Stepwise replacements in a nanobody against a Streptomyces PLAT domain-containing protein

The target is a PLAT domain-containing protein from Streptomyces, possibly a single domain of it.

Target sequence: MQLAQTSREYVRVSLTATGDNGNPVTATGPRLAFLAGNDNPGEDDWHDAETDDDGHARVLVGPDAIELDTGNYWVWITCTAGAEQPVERAGRLRIY

Starting nanobody, numbered sequentially along the chain: QVQLVESGGGSVQPGGSLRLSCVVSGYTISLLDMGWFRQVPGKGLEWVSGIDREDGNTYYADSVKGRFTISQDNAKNTVYLQMNSLKPEDTAMYYCAAVEVIEGENLFEPYWGKGTQVTVSS

Structure prediction before any mutation:
């Protein structure tokens, strides 16, 4: 995925495909993180996400939102599923 | 439909080696971001390794760096995880994952295999 640094766009991650068997998982409080390194996110790296009508987690990236310098990032997602809080690496984002 | 099938799991002694395979159908793996995750019972999923489809570079979690090697064979539509110098801490269910990027929607669409068990014990 590639976004211009000056663009103000949603980054979206599908929550409906995170279950092992394709069944919807009951997930609340989705959060996304954007990290240049290869380590797992820390507590201060997370941004609260909203769930859209299609069941995708999204955050707004760009000016006056989550501002990212040019470079390559890993996108991470977490949510709350009962007593569990899974952390997943959603994909690669380039800001140019 | 993208489908992922893992194999090659099993039991091995500490210091041993295993090679996991993940056969992908329904898509060409050169167009996907392929990776491996693992889960220990009672813990969340942990990212292990991945291949970036755009630059072809491989990436590893610090806990496996230098011991595990991810690779792919585009002709067989298969991704591998070579696991060397295995430790009891590597005992987990290992999942193959693929990410499709839907550029028109800025959407990451993940697909998961059903997992293959790796057990490292004396």
């Amino acid at each position: 995925m590639q976004l211009a640094q000056t663009s103000r766009e949603y980054v979206r991650v599908s929550l409906t495909a995170t279950g092992d068997n394709g069944n919807p998982v009951t997930a609340t409080g989705p959060r996304l993180a954007f990290l240049a390194g290869n380590d797992n996110p820390g507590e201060d790296d997370w941004h609260d996400a909203e769930t859209d009508d299609d069941g995708h987690a999204r955050v707004l990236v760009g000016p006056d939102a989550i501002e990212l310098d040019t470079g390559n990032y890993w996108v991470w997602i977490t949510c709350t599923a009962g007593a569990e809080q899974p952390v997943e690496r959603a994909g690669r984002l380039r800001i140019y | 439909q993208v489908q992922l099938v893992e194999s090659g799991g099993g039991s091995v002694q500490p210091g041993g080696s295993l090679r996991l395979s993940c056969v992908v159908s329904g898509y060409t793996i050169s167009l996907l971001d392929m990776g491996w995750f693992r889960q220990v019972p009672g813990k969340g999923l942990e990212w292990v390794s991945g291949i970036d489809r755009e630059d072809g570079n491989t990436y590893y979690a610090d806990s496996v760096k230098g011991r595990f090697t991810i690779s792919q064979d585009n002709a067989k539509n298969t991704v591998y995880l070579q696991m060397n110098s295995l430790k009891p801490e590597d005992t987990a269910m290992y999942y193959c994952a693929a990410v499709e990027v839907i550029e028109g929607e800025n959407l990451f669409e993940p697909y998961w295999g059903k997992g293959t068990q790796v057990t490292v014990s004396s």

All structures and binding changes here come from a model's prediction for each variant, not from measurement.

The first step changes tyrosine 59 to isoleucine in the binder's CDR2, and predicted binding is essentially unchanged. Tyr59 rests against target Asn38 and Trp74, and the smaller isoleucine reaches both, so these contacts do not seem to need a ring. The starting design remains the parent sequence.

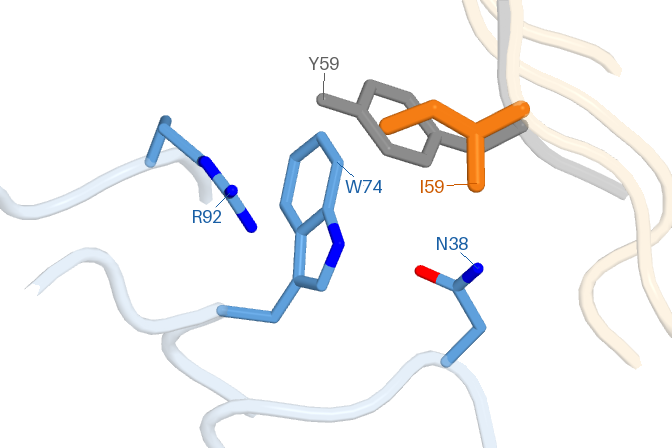
Tyrosine 59 to isoleucine, with the old side chain in gray, the new one in orange, and target Asn38, Trp74 and Arg92 in blue. Only one of the repeated predictions is pictured each time, with dashes for its possible hydrogen bonds; only those that persist from model to model count as bonds in the text.

At the same position, tyrosine 59 to histidine leaves the modelled interface about as good as before. Histidine stays against target Trp74 but loses Asn38, which suggests that the Asn38 contact contributes little. Tyr59 is retained.

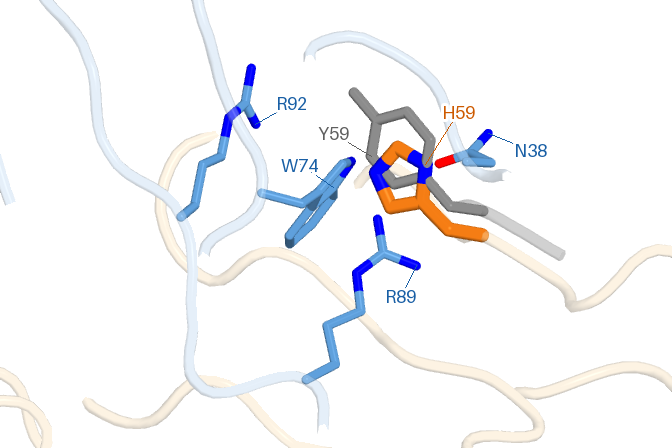
Tyrosine 59 to histidine, beside target Asn38, Trp74, Arg89 and Arg92.

In CDR3, glutamate 109 to proline is predicted to diminish binding sharply. Glu109 hydrogen bonds to target Ser14, whereas the variant cannot be placed reliably on the target. Proline removes the backbone NH and restricts the chain, so it may distort the segment where neighboring binder Phe108 pairs with the target's backbone. The replacement is dropped.

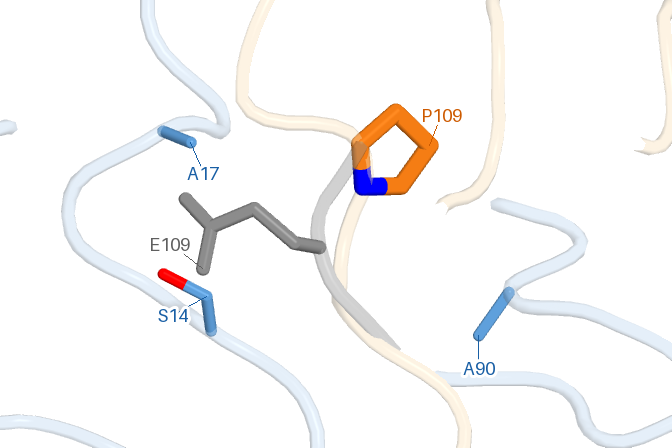
Glutamate 109 to proline, overlaid on the parent's pose with target Ser14, Ala17 and Ala90.

Changing glutamate 105 to aspartate, also in CDR3, makes no real difference to predicted binding. Glu105 only grazes target Arg12, while Asp105 hydrogen bonds to it through the binder's backbone. The charge is conserved and the added bond brings no evident benefit, so the parent sequence stands.

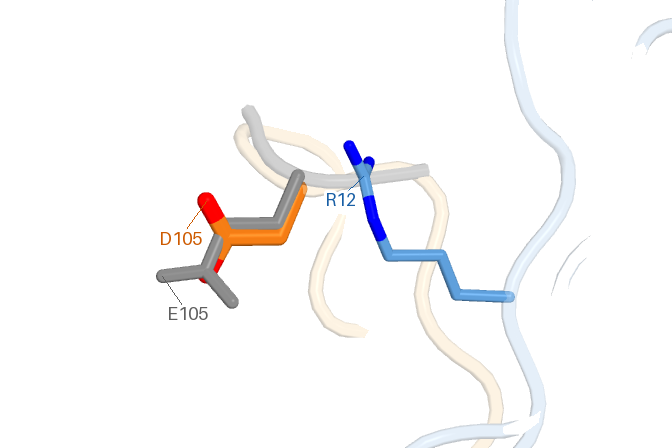
Glutamate 105 to aspartate, next to target Arg12.

With proline 110 to asparagine in CDR3, the modelled interaction holds steady. Pro110 lies against target Ser14; asparagine makes only glancing contact with target Val13, Arg89 and Ala90, and binder Asp52 stops packing against target Arg92. Proline appears dispensable here, but this small polar substitute offers no advantage and is not kept.

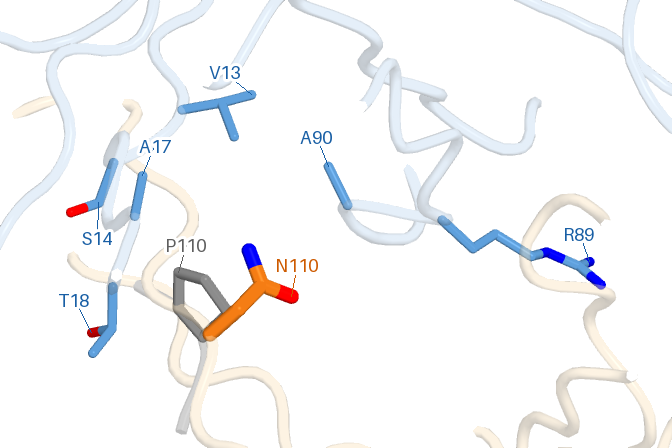
Proline 110 to asparagine, among target Val13, Ser14, Arg89 and Ala90.

The CDR2 replacement glutamate 54 to leucine leaves predicted binding where it was. Glu54 just brushes target Met1, and leucine finds no consistent partner for its hydrophobic side chain. A hydrogen bond appears between the backbone of binder Glu105 and target Arg12, but the parent sequence stays the same.

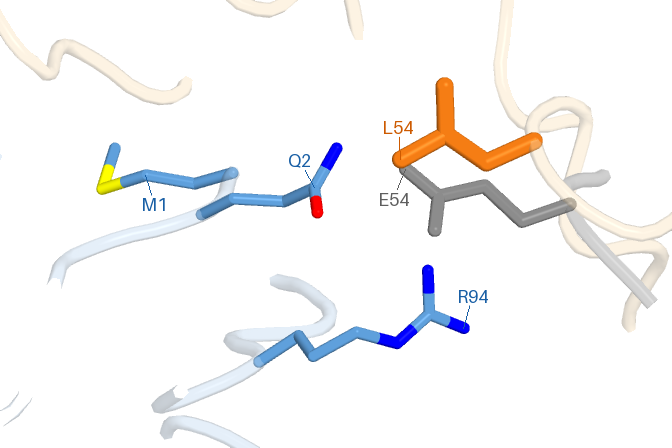
Glutamate 54 to leucine, with target Met1, Gln2 and Arg94.

Back in CDR3, the step is asparagine 106 to phenylalanine, and the modelled interface deteriorates severely. Asn106 sits against target Met1, hydrogen bonds to target Glu9 and the backbone of Tyr10, and pairs its own backbone with that of target Arg12. The variant has no dependable docked position. A phenyl ring cannot make the amide's hydrogen bonds and is probably too bulky for this spot along the target strand, so Asn106 is retained.

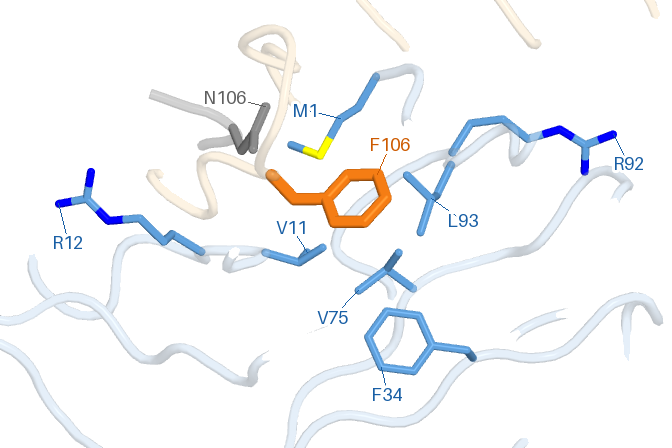
Asparagine 106 to phenylalanine, superimposed on the parent's pose near target Met1, Val11, Arg12 and Arg92.

The next step, tyrosine 59 to methionine, has little effect on the modelled interface. Methionine keeps the contact with target Trp74 and gives up Asn38. Elsewhere, the backbone of binder Glu105 bonds to target Arg12, and binder Glu109 settles against target Ser14. Every residue tried at position 59 reaches Trp74, which may explain the tolerance. Tyrosine stays.

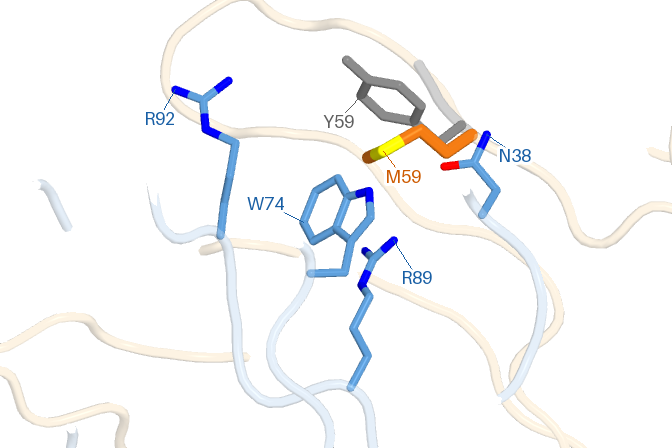
Tyrosine 59 to methionine, alongside target Asn38, Trp74, Arg89 and Arg92.

After aspartate 55 to glutamate in CDR2, predicted binding is much the same. Asp55 has marginal contact with target Arg92, and the longer glutamate has no lasting contact with the target. Nearby binder Asp52 loses both its packing and its salt bridge with Arg92, which suggests that this charge pair is not essential. The replacement is not carried forward.

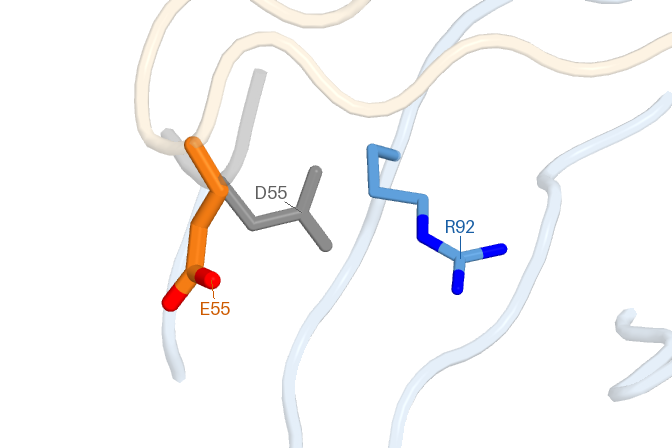
Aspartate 55 to glutamate, shown with target Arg92.

Phenylalanine 108 to aspartate, in CDR3, makes the modelled interaction far weaker. Phe108 nestles among target Met1, Val11, Val13, Val75, Ala90, Gly91 and Arg92, while its backbone pairs with those of target Arg12 and Ser14. With aspartate, no convincing complex emerges. The likely cause is that a short, charged side chain gives up the packing and is costly to bury in a largely nonpolar pocket. The parent sequence is unchanged.

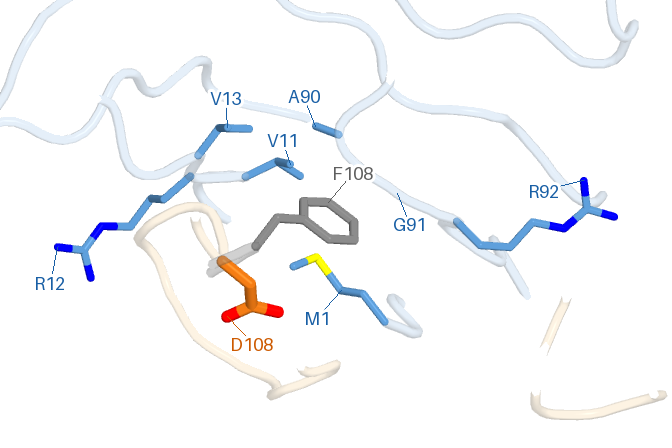
Phenylalanine 108 to aspartate, placed on the parent's pose among target Met1, Val11, Val13, Ala90 and Gly91.

Proline 110 to leucine comes next, and the modelled interface improves. Where proline rests on target Ser14, leucine reaches target Val13, Glu88 and Ala90. Other contacts form as well: binder Glu103 hydrogen bonds to the backbone of target Met1, binder Trp112 meets target Ala17, and binder Lys114 meets target Asp20. Since asparagine also frees the backbone at this position without any benefit, the gain probably depends on leucine's hydrophobic side chain. This variant becomes the parent sequence.

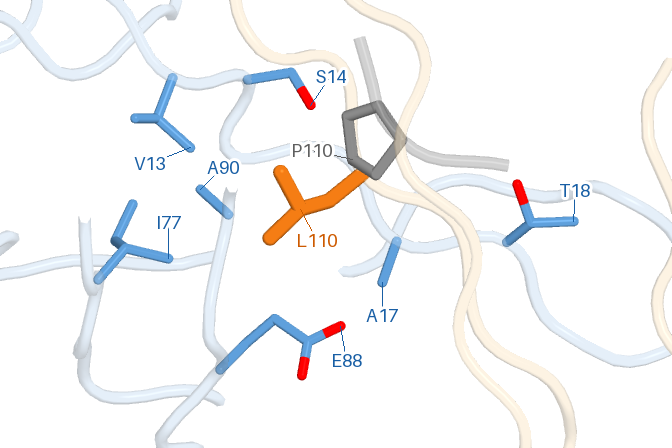
Proline 110 to leucine, surrounded by target Val13, Ser14, Ile77, Glu88 and Ala90.

On that background, valine 99 to proline in CDR3 greatly reduces predicted binding. Val99 makes a small nonpolar contact with target Ala90, and the proline variant's position on the target is uncertain. That contact alone hardly explains so large a loss; proline may instead disturb the backbone at the base of CDR3. Valine is kept.

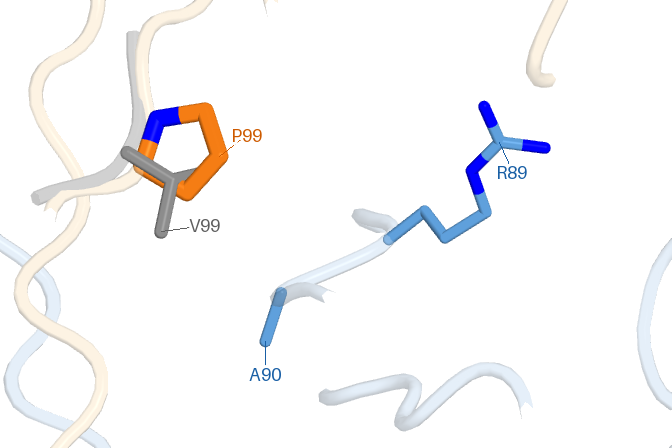
Valine 99 to proline, beside target Arg89 and Ala90.

Changing phenylalanine 108 to leucine is predicted to boost binding. Leucine keeps the contacts with target Met1, Val13, Val75 and Ala90 and the backbone pairing with Arg12 and Ser14, while letting go of Val11 and Gly91. The binder's framework also adjusts: the backbone of Leu4 bonds to target Thr18, Phe37 trades target Glu88 for Pro86, and Leu45 meets target Gln85. Meanwhile binder Val101 leaves target Met1, and binder Leu110 leaves target Ala90. A smaller side chain that is still hydrophobic may satisfy the pocket while letting the rest of the nanobody seat more favorably. Leu108 joins Leu110 in the parent sequence.

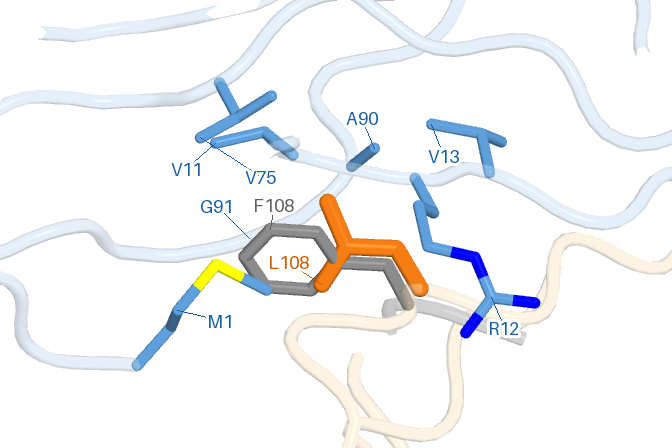
Phenylalanine 108 to leucine, with target Met1, Val11, Val13, Val75 and Ala90.

With leucine 108 to threonine, the modelled interaction gets weaker. Threonine holds on to target Ala90 and the backbone pairing with Ser14, and adds a hydrogen bond to the backbone of Ala90. However, it loses the packing with target Met1, Val13 and Val75 and the pairing with Arg12. Binder Glu103 also loses its bond to target Met1, and binder Glu105 its salt bridge to target Arg12. Taken with the aspartate result, this suggests that the pocket needs more nonpolar bulk than a short polar residue supplies. Leu108 stays.

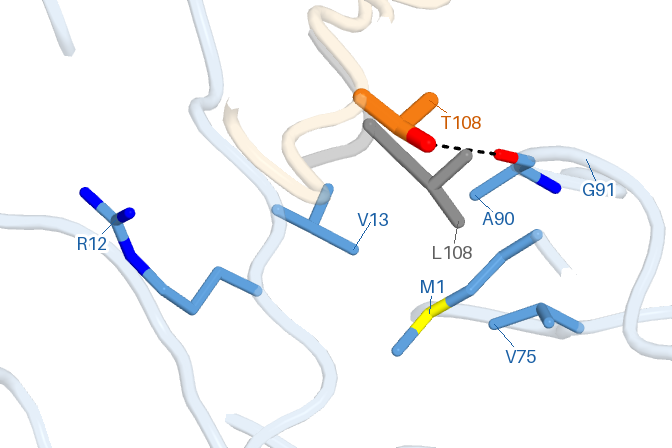
Leucine 108 to threonine, amid target Met1, Arg12, Val13, Val75 and Ala90.

In CDR1, aspartate 33 to asparagine improves predicted binding by a large margin. Asp33 only skims target Gly91, whereas Asn33 hydrogen bonds to the backbone of target Ala90. The two side chains are nearly the same size, but the amide can donate a hydrogen bond and carries no charge, which plausibly suits a place next to the target's backbone. In addition, binder Gln39 now touches target Glu84, binder Leu110 reaches target Ile77, and binder Tyr111 lies against target Thr18. Asn33 is carried into the parent sequence.

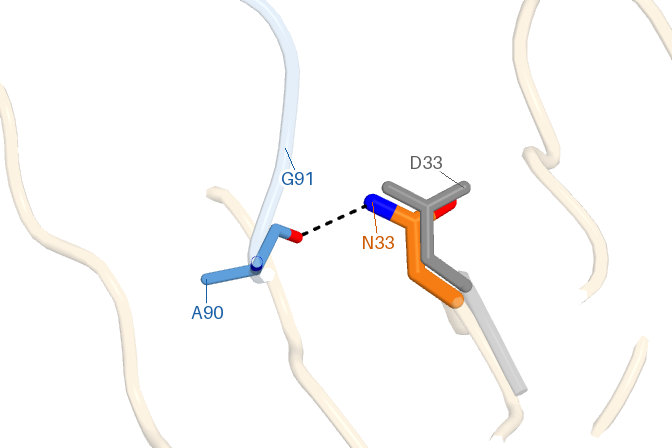
Aspartate 33 to asparagine, next to target Ala90 and Gly91.

Leucine 110 to threonine follows, and the modelled interface deteriorates badly. In the parent sequence, Leu110 fits against target Leu15, Ile77 and Glu88 and pairs its backbone with target Ser14 and Thr16. Threonine manages only a faint contact with target Ala90, and the nanobody shifts on the target. Binder Leu4 and Asn33 lose their hydrogen bonds to the target, and binder Phe37 moves from target Pro86 to Arg89. New contacts from binder Val101 to target Met1 and from binder Leu108 to target Gly91 do not make up the loss. Threonine is probably too short and polar to anchor this segment, and the replacement is dropped.

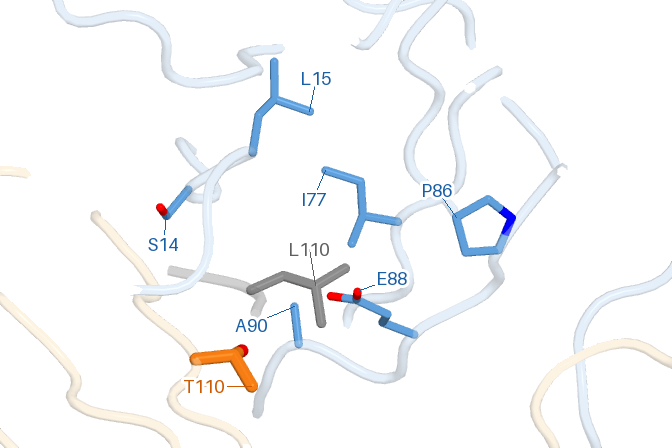
Leucine 110 to threonine, near target Ser14, Leu15, Ile77, Glu88 and Ala90.

The best design overall combines proline 110 to leucine, phenylalanine 108 to leucine and aspartate 33 to asparagine. Its predicted binding is far better than that of the starting nanobody, and its interface is modelled with confidence.

Final sequence: QVQLVESGGGSVQPGGSLRLSCVVSGYTISLLNMGWFRQVPGKGLEWVSGIDREDGNTYYADSVKGRFTISQDNAKNTVYLQMNSLKPEDTAMYYCAAVEVIEGENLLELYWGKGTQVTVSS

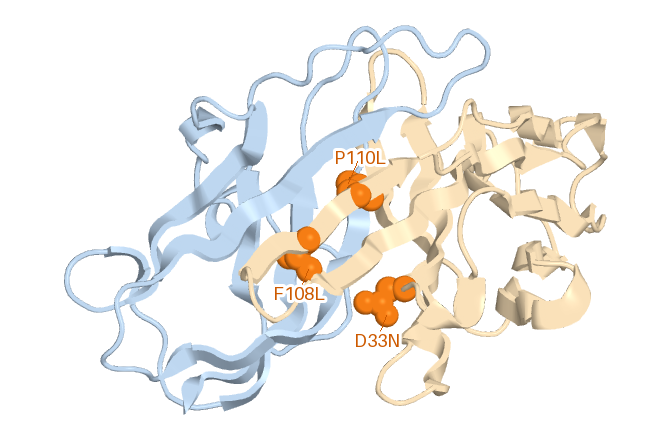
The whole final complex, with the target in pale blue, the binder in pale orange, and the replaced side chains Asn33, Leu108 and Leu110 as orange spheres.

The predictions favor a binder that runs its CDR3 and the following framework along the target's strand, with binder Asn106, Leu108, Leu110 and Trp112 pairing backbone to backbone across target Arg12, Ser14, Thr16 and Thr18. Binder positions 108 and 110 do best with hydrophobic side chains of leucine's size, the first facing target Met1, Val13, Val75 and Ala90, the second target Leu15, Ile77 and Glu88. Small neutral amides are favored at binder positions 33 and 106, where they hydrogen bond to the target's backbone. Binder Phe37, Gln39, Leu45 and Trp47 cover the target stretch from Ala83 to Arg89, although no step tests them. Binder positions 54, 55, 59 and 105 tolerate the replacements tried on the starting design but gain nothing from them. The predictions disfavor proline at binder positions 99 and 109, a bulky ring at 106, a negative charge at 33 or 108, and short polar side chains in place of leucine at 108 or 110.